# Editing a minibinder against the Sophophora MD-2-related lipid-recognition domain-containing protein

Target sequence: MSKKGLILVLALIRLSEPNSISLDRVKCDKNPRYFRVLNVSLVNNTISADVDLLQTLKTGFRGHIDVQLRLSNAKKFQSLVQTDTDYCDLLSTLKDSLFRRWIKSVSKHSNFMENCPVPASHYVLKNWHIDMGLVPSYLLSGDYRLKAQVYYGKYHSKKQLVLVDCIVEATMRNK

Starting binder: MSKKIDFKNLSEEDREEIRELAKRVAKRFPDNPEIALQSAALKLFFHSAAADPSEEAIDSLMKLLREFLEEIYQ

The two are predicted to dock like this:
């Protein structure tokens, strides 16, 4: 087992700070039975969204998040963390975690619901940007991909009813 | 409600849970300890205690994770 390279690498990770994060692509697909409008745009490293929800989302829908990384010298993305849970519990979990500042930042630029149920309504996000203070200092340089789904039913079953399916791609660069 | 880990006041149960997490990520990334460290840290951040943690609390977590990973990759 290689040991000595591990010690050096872990020390260097602690000293490395990300210089910038660039949002490269955002794509969301909607279920037209639930959404009349689901437009997401990316301009000058900011995200805006326009959502017209036709049906109240009651409890029982789930969220699936998969955060992936591809290092500069790699061809494939690798999943760093994957979670699949009741969407309303996920919101509560994120609000009670180190990601609480992310939720608060999005809320400042939106009328998104932070609690369930999510009423049928018009929701907007206006020019949300990732402040570098939101980015953990230990993140590695590379290409990041966030895949998120909101759905009813069981993940990857034939009866899964997908409501929203989003991909966000970003690039992290150190100096 | 759900179990939350306070990185400044870790119980022995919490430390063991973090050690088991380190074992799982090390198995998944046998050749890349830096990715294992990041994966473990991100997973813990989904389950951490609320509030804006200090840099000291984050440093303590990263130090603990490094210690466990060093033992495992030995």
């Amino acid at each position: 087992m290689s040991k000595k390279g591990l010690i050096l690498v872990l020390a260097l990770i602690r000293l490395s700070e990300p210089n910038s994060i660039s949002l490269d692509r955002v794509k969301c697909d909607k279920n037209p039975r639930y959404f009349r409008v689901l437009n997401v745009s990316l301009v000058n490293n900011t995200i805006s969204a326009d959502v017209d929800l036709l049906q109240t989302l009651k409890t029982g829908f789930r969220g699936h998040i998969d955060v992936q990384l591809r290092l500069s010298n790699a061809k494939k993305f690798q999943s760093l963390v994957q979670t699949d849970t009741d969407y309303c519990d996920l919101l509560s979990t994120l609000k009670d975690s180190l990601f609480r500042r992310w939720i608060k930042s999005v809320s400042k630029h939106s009328n998104f619901m932070e609690n369930c149920p999510v009423p049928a309504s018009h929701y907007v996000l206006k020019n949300w940007h990732i402040d570098m203070g939101l980015v953990p200092s230990y993140l590695l340089s590379g290409d990041y991909r966030l895949k998120a789904q909101v759905y009813y039913g069981k993940y990857h079953s034939k009866k899964q009813l997908v409501l929203v399916d989003c991909i966000v791609e970003a690039t992290m660069r150190n100096k | 409600m759900s179990k939350k880990i306070d990185f400044k006041n870790l119980s022995e149960e919490d430390r063991e849970e973090i050690r088991e997490l380190a074992k799982r990520v090390a198995k998944r990334f046998p050749d890349n300890p830096e990715i294992a460290l990041q994966s473990a840290a991100l997973k813990l951040f989904f389950h951490s205690a609320a509030a804006d943690p200090s840099e000291e609390a984050i440093d303590s977590l990263m130090k603990l994770l490094r210690e466990f990973l060093e033992e495992i990759y030995q």

All the structures and effects on binding described here came from computer prediction, and none was measured in a laboratory.

## Mutant 1: R66->Y

The edit R66->Y, in the binder's third helix, left predicted binding about the same. Neither the arginine nor the tyrosine made lasting contact with the target, which probably explains why trading a positive charge for an aromatic ring mattered so little. Elsewhere, binder K4 stopped packing against target D96. The starting design remained the current lead.

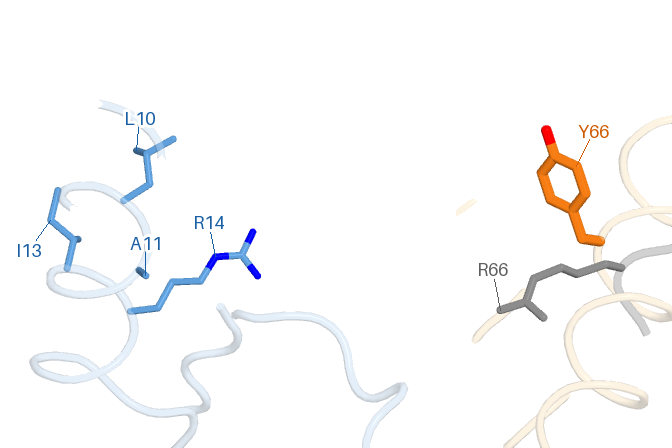
R66->Y near target L10, A11, I13 and R14, with the old side chain in gray, the new one in orange and target residues in blue. Each close-up shows one of several predicted models, with close polar atoms joined by dashes; the description keeps to bonds found in a majority of the models.

## Mutant 2: Q38->R

With Q38->R, in the second helix, predicted binding was weaker. The glutamine had rested against target L80, L139 and L140 while hydrogen bonding to Y144 and the L140 backbone. Arginine kept the L140 packing and bonded to the backbone of target Y138, but gave up the rest. A long, charged side chain may have been a poor match for this leucine-rich patch, and the edit was dropped.

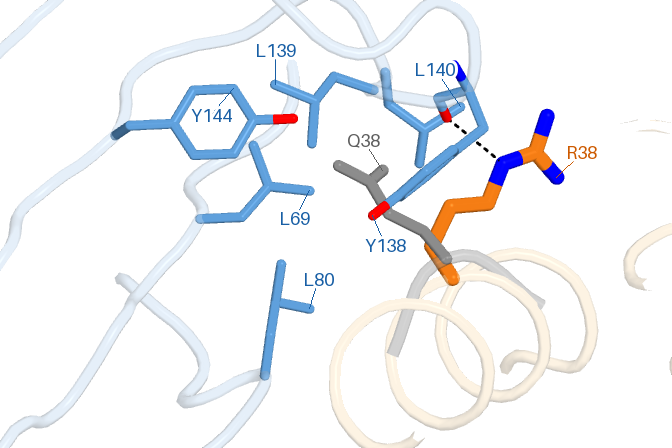
Q38->R among target L80, Y138, L139, L140 and Y144.

## Mutant 3: I35->V

Trimming a second-helix side chain with I35->V was predicted to be helpful. Isoleucine had touched target L71, whereas valine, one carbon smaller, lay against target L140.

The binder also shifted. Its P53 gained a backbone hydrogen bond to target R100, and its E55 formed a salt bridge with target R101, although the bridge from binder D52 to R100 was among the contacts lost. The benefit may have come from this reseating as much as from the valine itself. This mutant became the current lead.

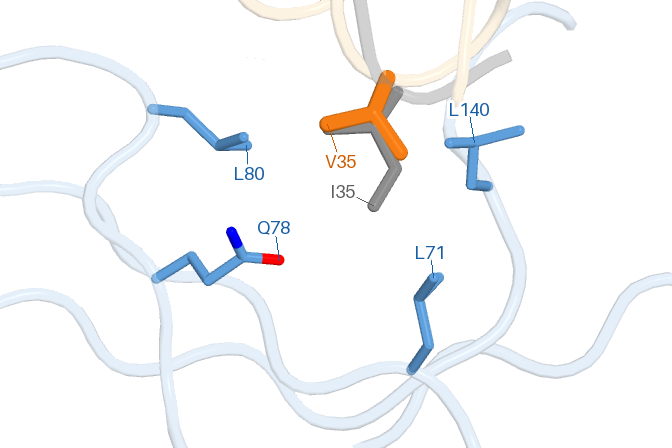
I35->V beside target L71, Q78, L80 and L140.

## Mutant 4: P30->Y, E34->M and S54->R

The combination of P30->Y, E34->M and S54->R came out behind in the prediction. In the second helix, methionine leaned on target L140 just as glutamate had. The other edits were in loops: position 30 had no stable partner before or after, and position 54 lost a faint contact with target R100.

As the binder moved, its K4 lost a salt bridge with target D96, and its F46 left target I65 and L94. No single edit could be blamed, and none was kept.

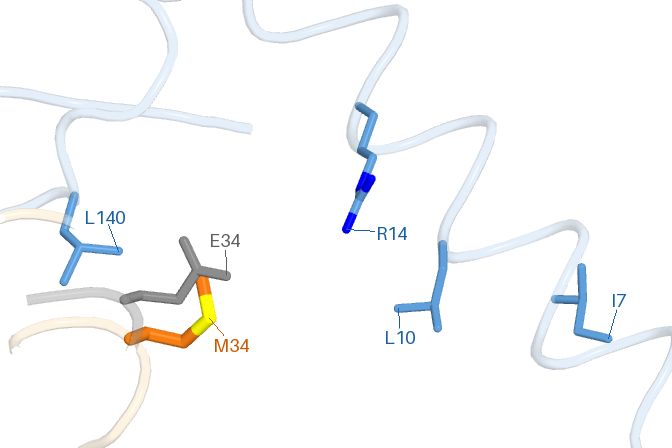
E34->M, with target L140, I7, L10 and R14 drawn.

## Mutant 5: L42->I, F46->D and E70->A

Together, L42->I, F46->D and E70->A were predicted to be harmless. In the second helix, I42 retained leucine's contacts with target L80 and V81 and added L98 and L139. Binder F46 had occupied a largely hydrophobic patch formed by target I65, V67, V81, T83, L94 and F99. Aspartate instead touched target S97 and hydrogen bonded to the L98 backbone. Position 70, in the third helix, had no firm contact either way.

New contacts in the shifted pose may have offset the loss of the ring, so this did not show that F46 was dispensable on its own. The current lead was unchanged.

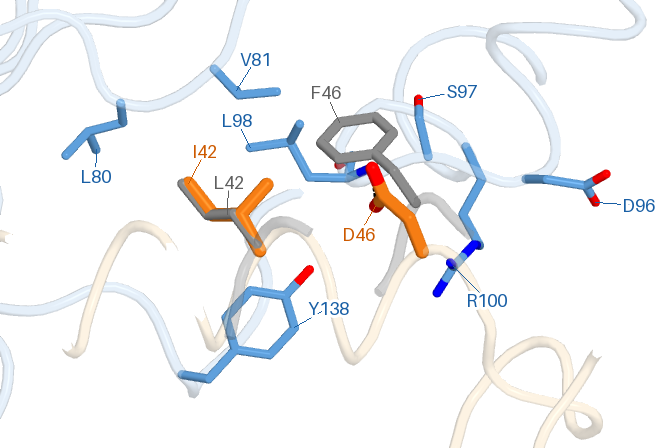
F46->D and L42->I near target L80, V81, S97 and L98, with the old binder overlaid on the new pose.

## Mutant 6: S39->Y

Predicted binding was far weaker after S39->Y. This second-helix serine had sat against L80, in a target strand, and hydrogen bonded to its backbone. With tyrosine, the binder could not be placed reliably, so there were no new contacts to interpret. Most likely the large ring did not fit where helix and strand came so close. The serine stayed.

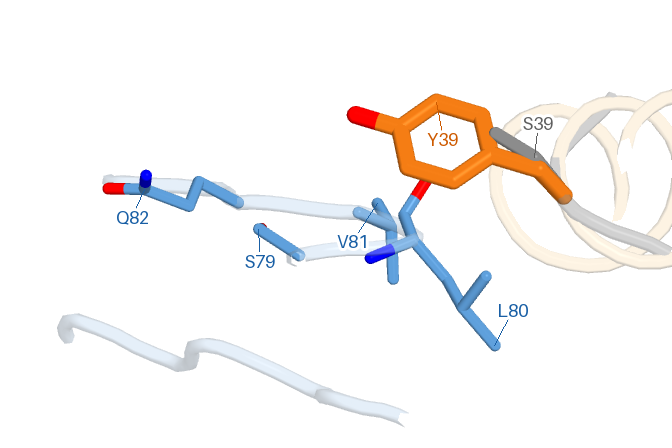
S39->Y laid onto the earlier design's pose, beside target S79, L80, V81 and Q82.

## Mutant 7: Q38->V, K43->Y and A49->I

A mutant carrying Q38->V, K43->Y and A49->I drew level with the current lead in the prediction. Valine replaced glutamine's packing and hydrogen bonds with a simple contact to target L140. Further along the helix, tyrosine lay on target V81 as lysine had. Loop residue 49 went from grazing target T93 and D96 to grazing S97.

The pose moved, adding a hydrogen bond from binder R28 to the target L80 backbone but breaking one between binder A50 and target D96. Such trades may have cancelled out, and the mutant was set aside.

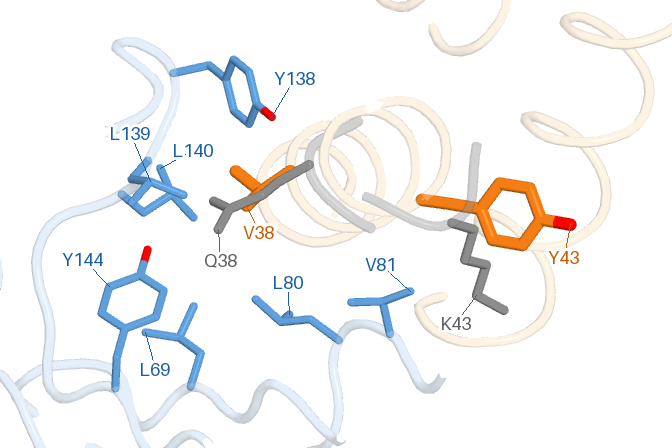
Q38->V and K43->Y with target L80, V81, Y138, L140 and Y144.

## Mutant 8: V35->M

Lengthening the side chain with V35->M was predicted to be harmful. Where valine had touched target L140, methionine reached L69, L71, Q78 and L80. However, the binder shifted, its Q38 lost the hydrogen bond to target Y144, and its F46 lost target I65 and V67.

Valine had now outperformed both isoleucine and methionine, suggesting that a compact side chain here let the rest of the helix settle better. V35 was retained.

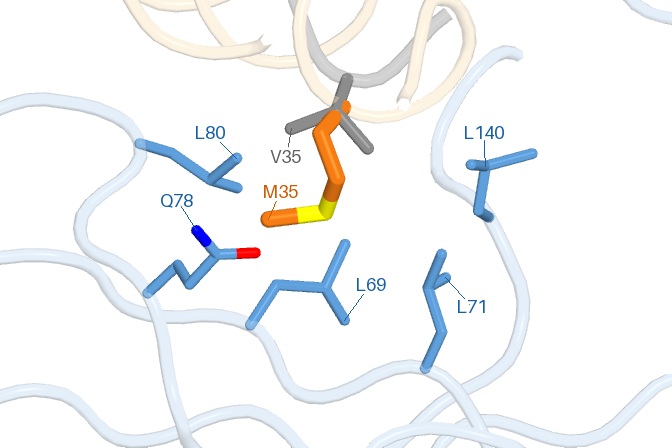
V35->M among target L69, L71, Q78, L80 and L140.

## Mutant 9: H47->Y

H47->Y, in the loop after the second helix, weakened predicted binding. Histidine had both touched target T83 and hydrogen bonded to it, while tyrosine only touched it. In the altered pose, target D96 also lost its salt bridge with binder K4 and its backbone bond with binder A50. Tyrosine's hydroxyl sits farther out than histidine's ring nitrogens, perhaps too far to serve the same partner. The edit was discarded.

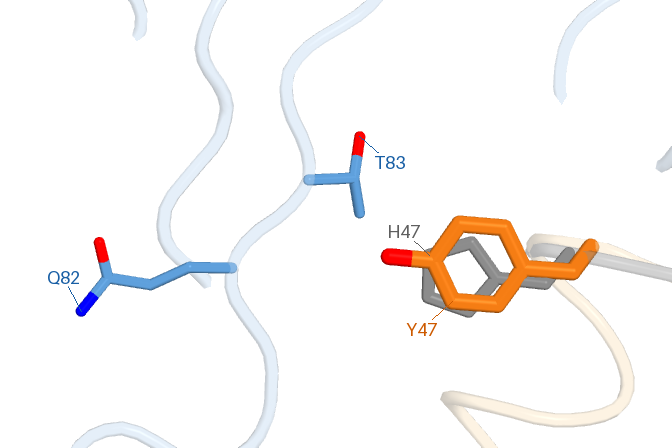
H47->Y next to target Q82 and T83, with the old binder overlaid on the new pose.

## Mutant 10: F45->Q

The second-helix edit F45->Q came out ahead in the prediction. Phenylalanine had offered only nonpolar contact, to target L98 and F99. Glutamine stayed against L98, and it both touched and hydrogen bonded to target Y138. Its backbone also bonded to that of L98.

The site seemed to reward a side chain that could pack while satisfying a nearby polar group. Next door, binder F46 traded target V67 and L94 for L98 and W102. The current lead now carried I35->V and F45->Q.

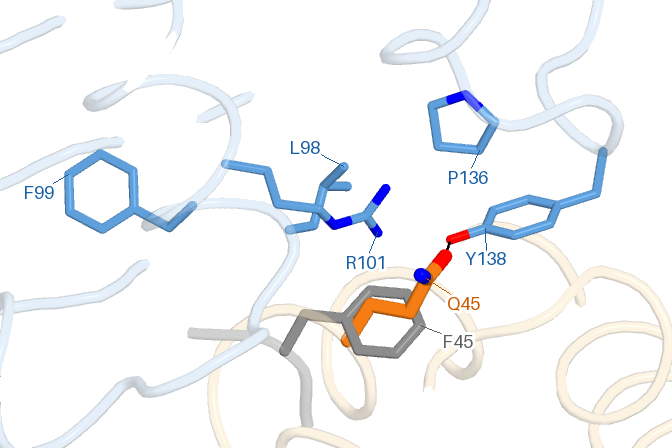
F45->Q with target L98, F99, R101, P136 and Y138.

## Mutant 11: F29->T, A49->K and M62->W

Combining F29->T, A49->K and M62->W made predicted binding much weaker. In the binder's loops, threonine only brushed target Q78, where phenylalanine had packed, and lysine lost alanine's contact with target S97. In the third helix, tryptophan met target Y138 as methionine had.

The binder shifted and gained a salt bridge from its D59 to target R14, but its Q45 lost the backbone bond to target L98, and its F46 left L98 and W102. Lost loop packing or added bulk could have been responsible, and all three edits were dropped.

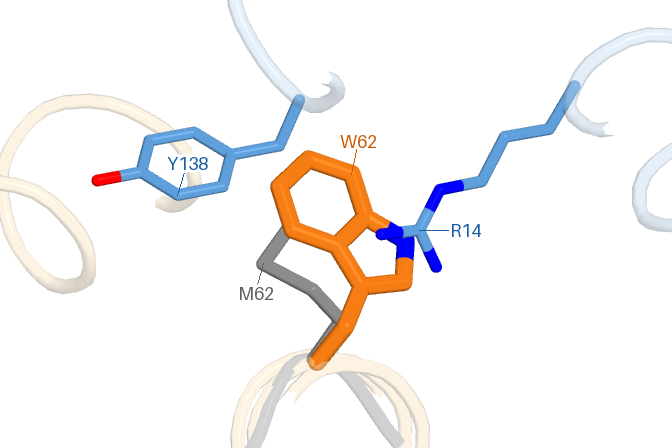
M62->W near target R14 and Y138, with the old binder overlaid on the new pose.

## Mutant 12: K43->L

K43->L, in the second helix, fell behind in the prediction. Both side chains rested on target V81, so the local contact did not explain the result. Nearby, binder Q45 lost its backbone bond to target L98, and binder F46 came away from L98 and F99. The branched leucine may have disturbed its neighbours more than the flexible lysine did. K43 stayed.

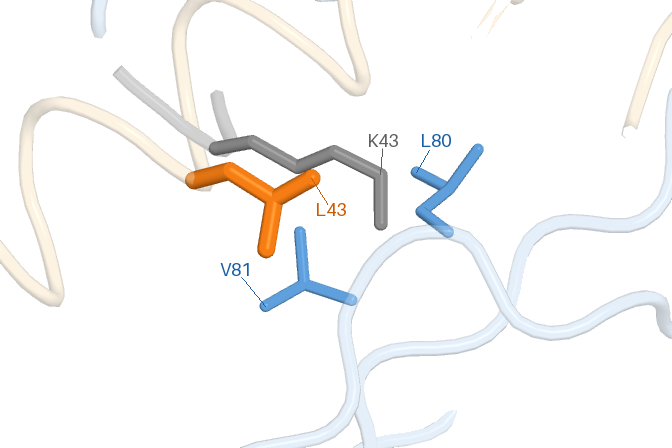
K43->L beside target L80 and V81.

## Mutant 13: Q38->V

On its own, Q38->V was predicted to be harmless. Valine held on to target Y138 and L140 but gave up L80, L139 and both of glutamine's hydrogen bonds. Those bonds may have been worth little overall, since polar groups must shed water to form them. With no predicted gain, the current lead kept its glutamine.

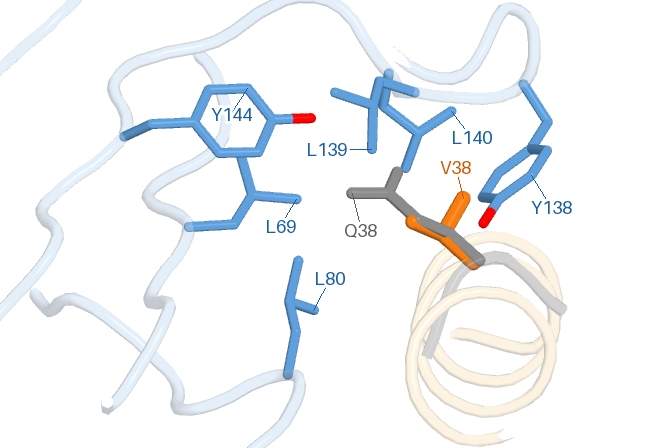
Q38->V among target L80, Y138, L139, L140 and Y144.

## Mutant 14: R28->Y, Q38->M and L42->Y

The set R28->Y, Q38->M and L42->Y was predicted to be very harmful, and no trustworthy arrangement of the complex emerged. R28, in the first helix, had hydrogen bonded to the backbone of target S79. Binder Q38 had engaged the patch around target L140, and binder L42 had nestled among target L80, V81, Y138 and L139.

Crowding by tyrosine at position 42 was a plausible cause, but the edits were not tested separately. None was carried forward.

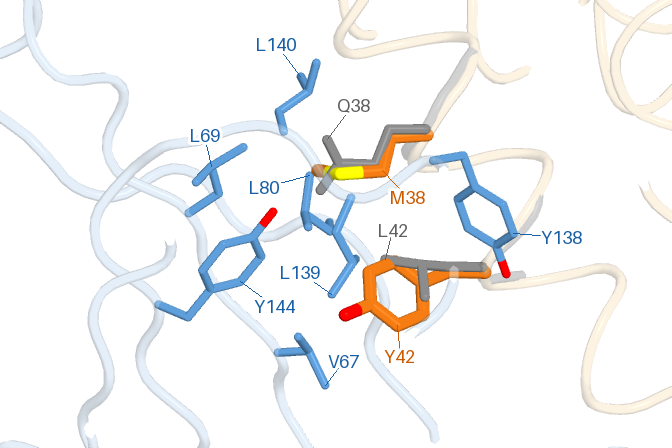
Q38->M and L42->Y with target V67, L69, L80, Y138, L139 and L140.

## Mutant 15: Q38->V, A49->P and Q74->S

With Q38->V, A49->P and Q74->S, predicted binding was stronger. Valine again kept only target Y138 and L140 from glutamine's partners. Alanine at position 49 had touched target S97, whereas proline lay against T93 and D96. At the binder's C terminus, serine skimmed target K3, where glutamine had made no lasting contact.

In the shifted pose, binder L42 reached target F99. Binder Q45 gained target S97 and exchanged its backbone-to-backbone bond with L98 for another hydrogen bond to that backbone. Because Q38->V alone had been neutral, the gain presumably needed at least one of the other edits. Proline may have stiffened the loop in a useful shape, but its effect was not isolated. All three edits were kept.

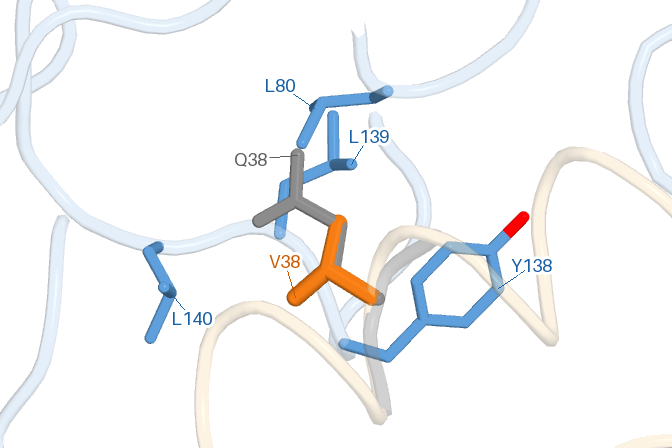
Q38->V near target L80, Y138, L139 and L140, with the old binder overlaid on the new pose.

## The resulting design: I35->V, Q38->V, F45->Q, A49->P and Q74->S

Mutant 15 was the best design overall. It came out far ahead of the starting binder in the prediction, with a confidently modelled interface.

Its sequence: MSKKIDFKNLSEEDREEIRELAKRVAKRFPDNPEVALVSAALKLQFHSPAADPSEEAIDSLMKLLREFLEEIYS

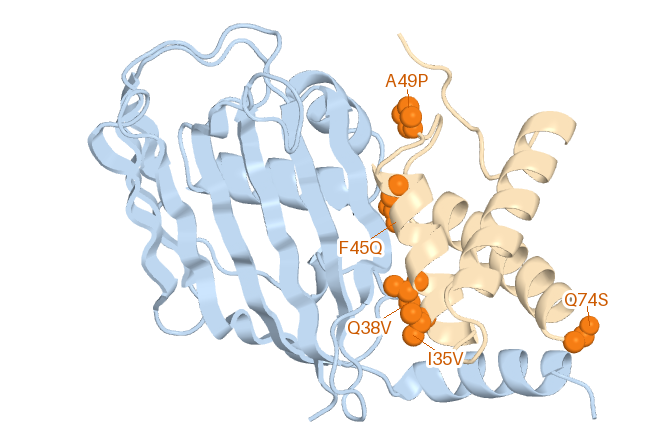
The whole final complex, with the target in pale blue, the binder in pale orange and the side chains that differ from the start as orange spheres.

## What the predictions favored

The predictions favored a binder whose second helix lay across a hydrophobic surface formed by target L80, V81, F99 and Y138 to L140. Along that helix, they preferred a compact valine at 35, a small serine at 39 bonding to the target's strand, and a glutamine at 45 bonding to target L98 and Y138. Position 38 accepted glutamine or valine. Binder L42 and F46 supplied broad hydrophobic packing, although isoleucine and aspartate were tolerated there in one combined mutant.

Polar contacts framed this core. Binder R28 bonded to the backbone of target S79 and binder H47 to target T83, while binder K4 and E55 formed salt bridges with target D96 and R101, respectively. The binder loop carrying P49, A50 and P53 followed the target from T93 to R100.

The predictions argued most strongly against tyrosine at binder position 39, and against the two combinations that included tyrosine at 42 or tryptophan at 62. They also disfavored methionine at 35, arginine at 38, leucine at 43 and tyrosine at 47. Overall, they favored a close fit and well-placed hydrogen bonds over larger or greasier side chains.